Student: What is the starting design, and how does it sit on its target?

Tutor: It is an antibody Fv against an adenylyltransferase/cytidyltransferase family protein from Myroides.

Target sequence: MKTGITFIAFDHLHAGYISMLEEAKSQCDYLIVGLQTNPNNKKDYKVLTPKSLVERYIQLNACKYVDEIVPYITDQDLEDIMCSFNIDVRIIGEEYKGKNFTAKSYCLKKGIEIYYNKR

Starting heavy chain (HC) and light chain (LC): VH: EVQLQESGPSLVKPSQTLSLTCSVTGDSIDEVYRNWIRKFPGNKLEYMGYIFAFDYTRYNPSLKSRISITRDTSKNQYYLQLNSVTTEDTATYYCARSLSHGKFDYWGQGTTLTVSS VL: DVLMTQTPLSLPVSLGDQASISCRSSQSLVNSNGDNLLEWYLQKPGQSPKLLIYKASNRFSGVPDRFSGSGSGTDFTLKISRVEAEDLGVYYCFQGRHRPVTFGAGTKLELK

Backbone model:
């Protein structure tokens, strides 16, 4: 079983995000999605007008491409999630190609495939 | 001010189920990690597990078949259940808050539970 | 599981002494950001543990500056520059890098 993971922050699950999740699912048999909660530290929060965590979870859980949702707060938690599962492919937006991102060095060290998701 | 308080029985018989409550005031139990940690006689600390948003739980593998952590956000409480206890489960049990896999910034006072054979 | 080895297990001191406690982990505690996920806790008699140091060297809010943490990778040290009576108790190191997260066996800081 090929396990993929992607990390997202959103305020509503529009068709663009659903397309991204479809592409992510096409790269694996089991797709884990890390859902950033509303952390106490605003610097880690990417969405300026966030919906409640419950609303975002319900939207994401209804998506047929998502097999498991793992909530997290910080970039350190993202690192810990990467270490806690047997991950075969990390899916991240193509805007990060040639750039650094959280846990990139871990993926390279462990031989985890990095797949750059199109937009 | 944030306060955590453990409660439950002080004595449980072997093979029974240990059940403890952590009551939290001054802080919502949602969207942070809610942990259980125990201290054995002899001062050894053991991390037991946490509950987080959407009742997502992670447990120490040494306890996985016996442990259950649950919560009730409307009461601002979370709970520890440990099945099939033995005298080796005699310990002081702490609830603790964290924002990650560590940095336990608030602890309850602890409650001592004895498993008598 | 990552083994956390503390030395010494007991540290007799006089008030005003400098104290030094060592913690060694069986695996590196460095994450991909370069942070060392090593923490120090103090449990005073009759109290619950309290966080002193996180990420190896950062003092938690309200912790006196006589406490300092250092080290990286697998070797870490907690220093108390001038021991006061309120510093007596059991010191634990803790690693948050690898699951399950684990504590050291403790170092009892006590008067001679």
């Amino acid at each position: 079983m090929k396990t993929g993971i992607t990390f997202i922050a959103f305020d509503h699950l529009h068709a663009g995000y659903i397309s991204m999740l479809e592409e992510a699912k096409s790269q694996c048999d089991y797709l884990i999605v890390g859902l950033q909660t509303n952390p106490n530290n605003k610097k880690d929060y990417k969405v300026l007008t966030p919906k409640s965590l419950v609303e975002r979870y319900i939207q994401l859980n209804a998506c047929k491409y998502v097999d498991e949702i793992v909530p997290y707060i910080t970039d350190q938690d993202l690192e810990d999630i990467m270490c806690s599962f047997n991950i075969d492919v990390r899916i991240i937006g193509e805007e990060y190609k040639g750039k650094n991102f959280t846990a990139k060095s871990y993926c390279l060290k462990k031989g985890i495939e990095i797949y750059y998701n199109k937009r | 001010e944030v306060q955590l308080q453990e409660s439950g029985p002080s004595l449980v018989k072997p093979s029974q189920t240990l059940s403890l409550t952590c009551s939290v005031t001054g802080d919502s139990i949602d969207e942070v990690y809610r942990n259980w940690i125990r201290k054995f006689p002899g001062n050894k600390l053991e991390y037991m597990g946490y509950i987080f948003a959407f009742d997502y739980t992670r447990y120490n593998p040494s306890l996985k078949s016996r442990i259950s952590i649950t919560r009730d956000t409307s009461k601002n409480q979370y709970y520890l259940q440990l099945n099939s206890v033995t005298t080796e489960d005699t310990a002081t049990y702490y609830c603790a808050r964290s924002l990650s896999h560590g940095k336990f910034d608030y602890w309850g006072q602890g409650t001592t539970l004895t498993v008598s054979s | 599981d990552v083994l956390m080895t503390q030395t010494p297990l007991s540290l007799p001191v006089s008030l005003g002494d400098q104290a030094s406690i060592s913690c060694r982990s069986s695996q590196s505690l460095v994450n991909s950001n370069g942070d060392n996920l090593l923490e120090w806790y103090l449990q005073k008699p009759g109290q619950s543990p309290k966080l002193l140091i996180y990420k190896a060297s950062n003092r938690f809010s309200g912790v006196p500056d006589r406490f300092s943490g250092s080290g990286s990778g697998t070797d870490f040290t907690l220093k108390i520059s001038r021991v006061e009576a309120e510093d007596l108790g059991v010191y634990y190191c803790f690693q948050g890098r690898h699951r399950p997260v684990t504590f050291g066996a403790g170092t009892k800081l006590e008067l001679k």

All structures and outcomes here are model predictions, and experiments might show something different. Numbering is sequential along each chain.

In CDR-H2, HC F52, A53, F54 and Y56 gather around target P71, on a strand, and between them also cover target T37, L53, Y57, V70, Y72 and I73. HC E31 rests against target L53, and HC Y33 lies on target I73 and D77, hydrogen bonding to the latter. Along the same target helix as D77, HC H101 hydrogen bonds to D80, LC N31 to Q76, LC S32 to E79 and LC R99 to S84, while LC L37 leans on Q76.

Student: Is binding weaker or stronger with HC H101M?

Tutor: Much stronger, by prediction, and this variant becomes the current lead. The histidine in CDR-H3 both packed against target D80 and hydrogen bonded to it, whereas methionine only packs. However, HC R58 and LC R99 now form salt bridges with D80, and LC R99 gives up target S84. A flexible, nonpolar side chain may leave the carboxylate free for better, charged partners.

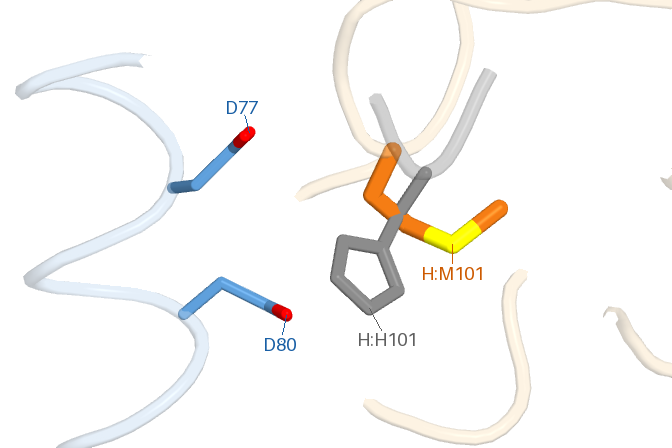
HC H101M is shown with target D77 and D80, with the old side chain gray, the new one orange and target residues blue. Dashes in these pictures mark polar contacts in a single prediction; a bond that most other predictions lack is treated as absent in the text.

Student: Can HC R58K be regarded as beneficial for engaging the target?

Tutor: No, it is predicted to be highly detrimental. In the current lead, this CDR-H2 arginine pairs with target D80 and hydrogen bonds to target S84. Lysine keeps the bond to S84 but loses the salt bridge. Positive charge alone seems insufficient, perhaps because arginine's longer reach and broad guanidinium group let it span both residues.

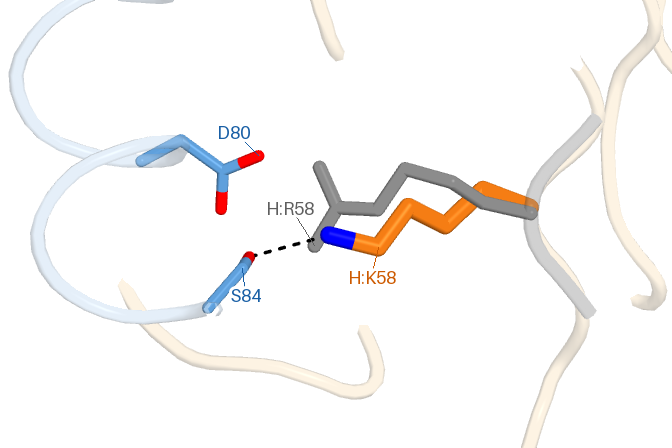
HC R58K is shown with target D80 and S84.

Student: Would you expect HC R58G to destabilise the complex?

Tutor: Yes, it is likely to be greatly destabilised. Glycine has no side chain to offer target D80 or S84. The variant cannot be placed on the target with confidence, so its contacts are unknown.

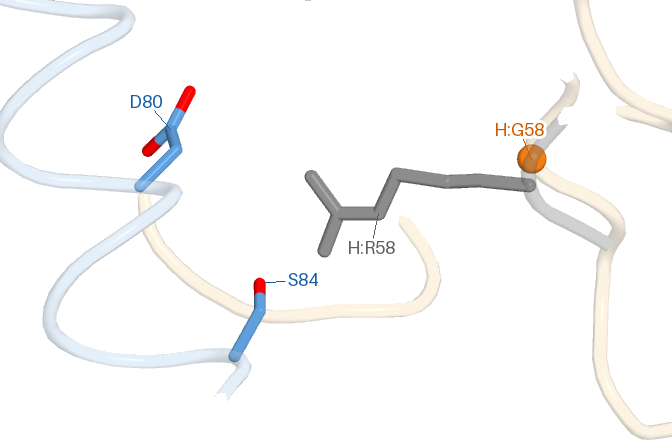
HC R58G is shown with target D80 and S84.

Student: Does HC L99E hurt binding?

Tutor: No, computed binding is essentially unchanged, and the current lead stays. Leucine at this CDR-H3 position only grazes target I73, T74 and D77, and glutamate does the same. The side chain is probably too peripheral for the new charge to matter.

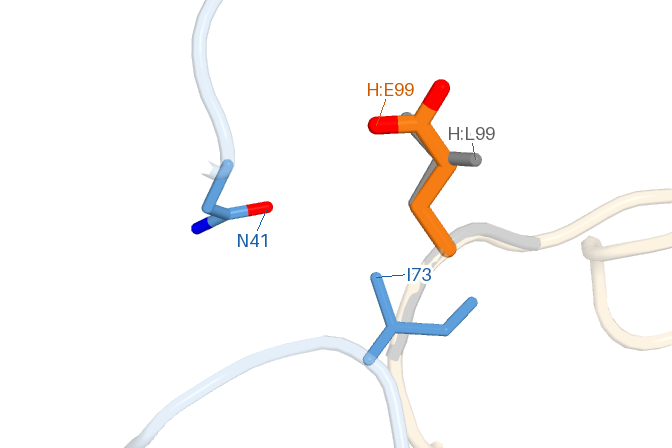
HC L99E is shown with target N41 and I73.

Student: Weaker or stronger with HC F52E+Y56R?

Tutor: Far weaker, the predictions say. HC F52 covered target T37, P71, Y72 and I73, while HC Y56 covered target V70 and P71. With both rings replaced, no reliable binding arrangement emerges. Charged groups plausibly suit this largely nonpolar patch poorly, though the blame cannot be divided between the substitutions.

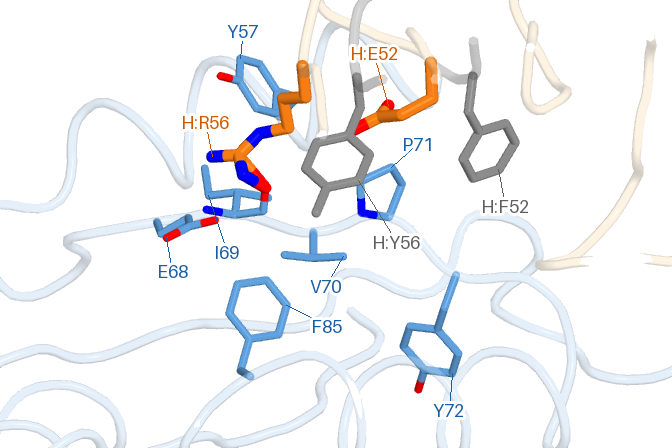
HC F52E+Y56R is shown with target Y57, E68, I69, V70, P71, Y72 and F85.

Student: Is HC Y56F beneficial?

Tutor: No, it is modelled as detrimental, so the tyrosine stays. Phenylalanine lacks only the hydroxyl and lies against target V70 and P71 just as tyrosine did. The contacts do not explain the drop.

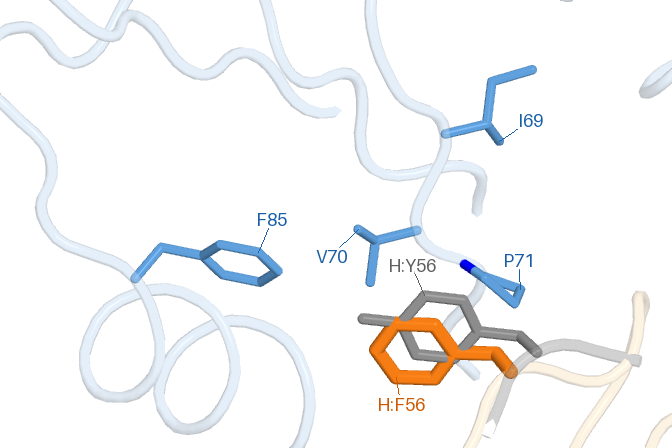
HC Y56F is shown with target I69, V70, P71 and F85.

Student: Would HC Y33G destabilise the complex?

Tutor: Yes, severe destabilisation is expected, and the variant's placement is too uncertain to describe. This CDR-H1 tyrosine packed against target I73 and D77 and hydrogen bonded to D77. A ring with a polar tip suits a spot where a nonpolar loop residue meets an acidic helix, and glycine supplies neither feature.

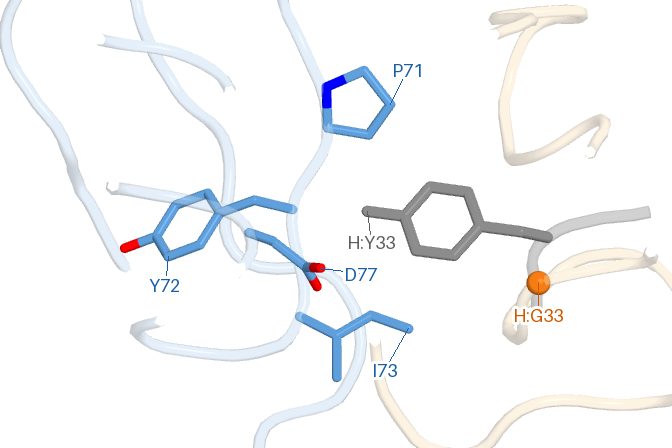
HC Y33G is shown with target P71, Y72, I73 and D77.

Student: Does HC R58I hurt binding?

Tutor: Yes, it hurts predicted binding. Isoleucine makes no lasting contact where arginine held target D80 and S84, and LC R99 loses its salt bridge to D80 too, hinting that the arginines support each other. The contacts leave it unclear why the penalty is smaller than with lysine.

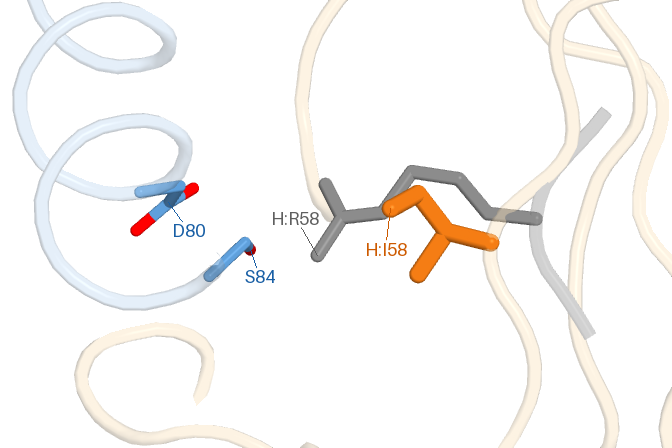
HC R58I is shown with target D80 and S84.

Student: Is the binder weaker or stronger with HC Y33S+S100N?

Tutor: It is computed to be much weaker. Serine at HC 33 loses the tyrosine's hold on target I73 and D77. HC S100 brushed target T74, Q76 and D77, while asparagine brushes only D77. The salt bridge from HC R58 to target D80 also disappears. Losing the tyrosine is a plausible cause given the glycine result, but HC S100N may contribute.

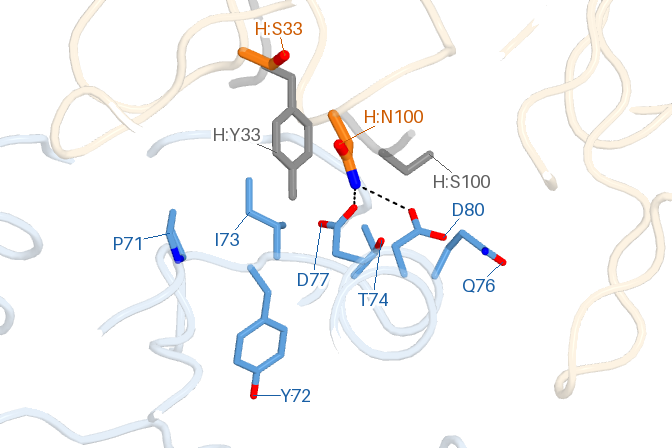
HC Y33S+S100N is shown with target P71, Y72, I73, T74, Q76, D77 and D80.

Student: Can HC V32L+L99G be considered beneficial?

Tutor: Yes, the pair is predicted to be beneficial and is carried forward in the current lead. Before and after, HC 32 in CDR-H1 only skims target I73, and HC 99 skims target I73, T74 and D77. HC E31 also stops packing against target L53. None of this accounts for the gain. The loops may settle differently, but neither substitution can be credited alone.

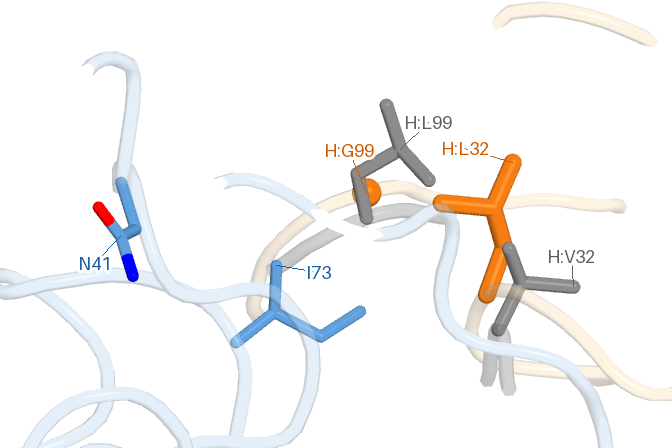
HC V32L+L99G is shown with target N41 and I73.

Student: Would you expect HC G102S to destabilise the complex?

Tutor: No, the complex is likely stabilised, and this variant becomes the current lead. The CDR-H3 glycine had no consistent contact, whereas serine hydrogen bonds to target Q76. Next door, HC M101 trades a backbone hydrogen bond to Q76 for packing against target D77, D80 and I81. The small polar side chain seems to take over Q76 and let the methionine settle along the helix.

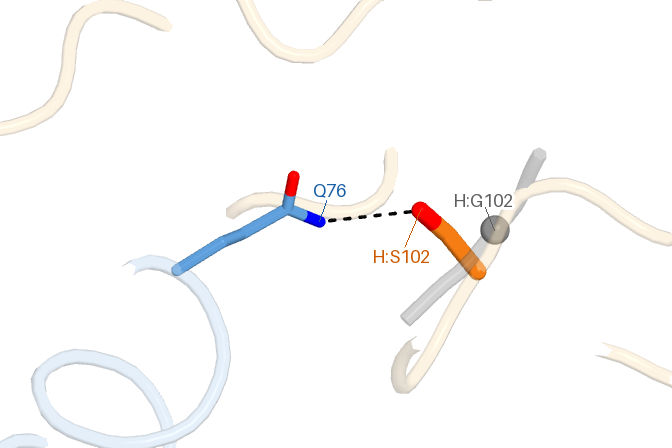
HC G102S is shown with target Q76.

Student: Does HC G99E hurt binding?

Tutor: No, modelled binding hardly moves, and the glycine is kept. Both residues make only glancing contact with target I73 and T74. As with the earlier glutamate here, this suggests a tolerant position.

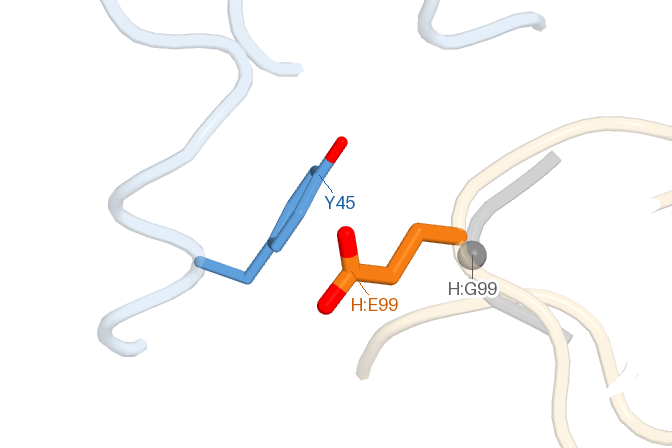
HC G99E is shown with target Y45.

Student: Weaker or stronger with HC Y56F, now on this lead?

Tutor: Neither, by prediction, so the tyrosine remains. Either ring sits against target V70 and P71. The same substitution was unfavorable on an earlier lead, so any value in the hydroxyl appears to depend on the surrounding design.

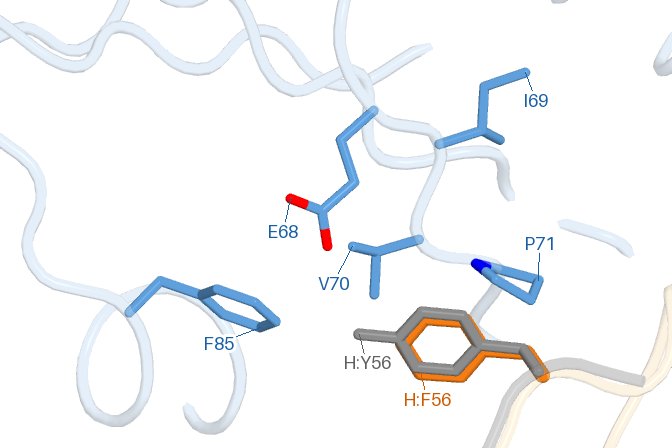
HC Y56F is shown with target E68, I69, V70, P71 and F85.

Student: Can HC R58Y be regarded as beneficial?

Tutor: No, it is expected to be strongly detrimental. Tyrosine finds no stable contact in place of arginine's links to target D80 and S84. LC R99 picks up S84, but HC Y33 loses a hydrogen bond to the backbone of target I73, and HC M101 loses both its packing and its backbone hydrogen bond with target D77. Removing the arginine seems to unsettle the wider interface.

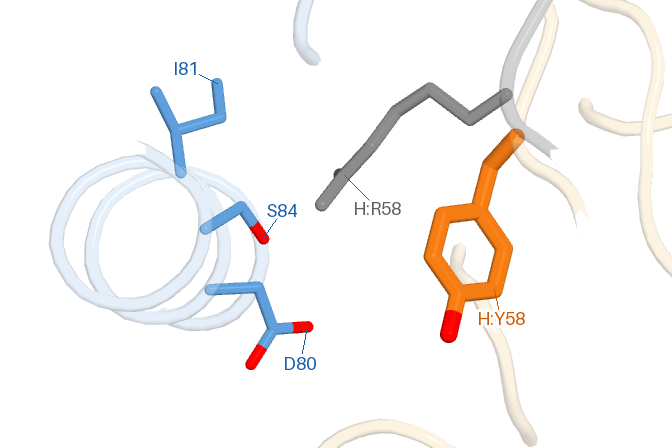
HC R58Y is shown with target D80, I81 and S84.

Student: Which design comes out best overall?

Tutor: The one carrying HC V32L+L99G+H101M+G102S. It is predicted to bind far better than the start, with a confidently modelled interface.

Final sequences: VH: EVQLQESGPSLVKPSQTLSLTCSVTGDSIDELYRNWIRKFPGNKLEYMGYIFAFDYTRYNPSLKSRISITRDTSKNQYYLQLNSVTTEDTATYYCARSGSMSKFDYWGQGTTLTVSS VL: DVLMTQTPLSLPVSLGDQASISCRSSQSLVNSNGDNLLEWYLQKPGQSPKLLIYKASNRFSGVPDRFSGSGSGTDFTLKISRVEAEDLGVYYCFQGRHRPVTFGAGTKLELK

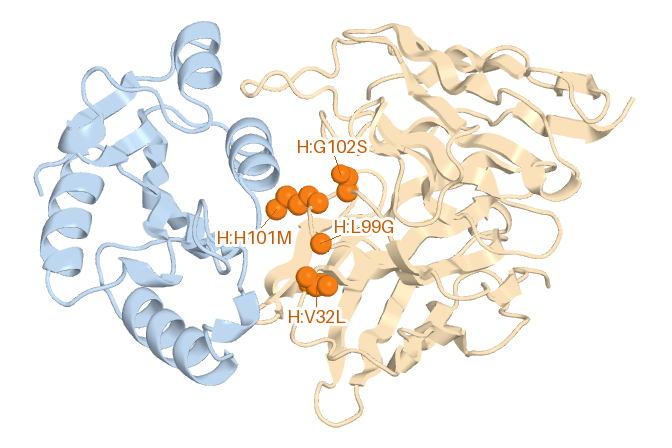
The whole final complex is shown with the target pale blue, the binder pale orange and the side chains that differ from the start as orange spheres.

Student: So what does this target want from a binder?

Tutor: The predictions favor aromatic cover for the patch around target P71, supplied by HC F52, F54 and Y56, although HC F54 was never varied. HC Y33 links that patch to the acidic helix through target I73 and D77.

On the helix, they favor arginine at HC 58 for target D80 and S84, flexible nonpolar methionine at HC 101 against target D77, D80 and I81, and a small hydrogen-bonding serine at HC 102 for target Q76. The unchanged LC adds salt bridges from R99 to target D80 and from R97 to target E79. LC S32 also bonds to E79 and rests on target S105 and Y106, while LC L37 packs against target Q76.

HC L32 and G99 are favored as a pair, though HC 99 also accepts glutamate. The predictions argue against replacing HC R58, even with lysine, shrinking HC Y33, or putting charges at HC 52 and 56 together.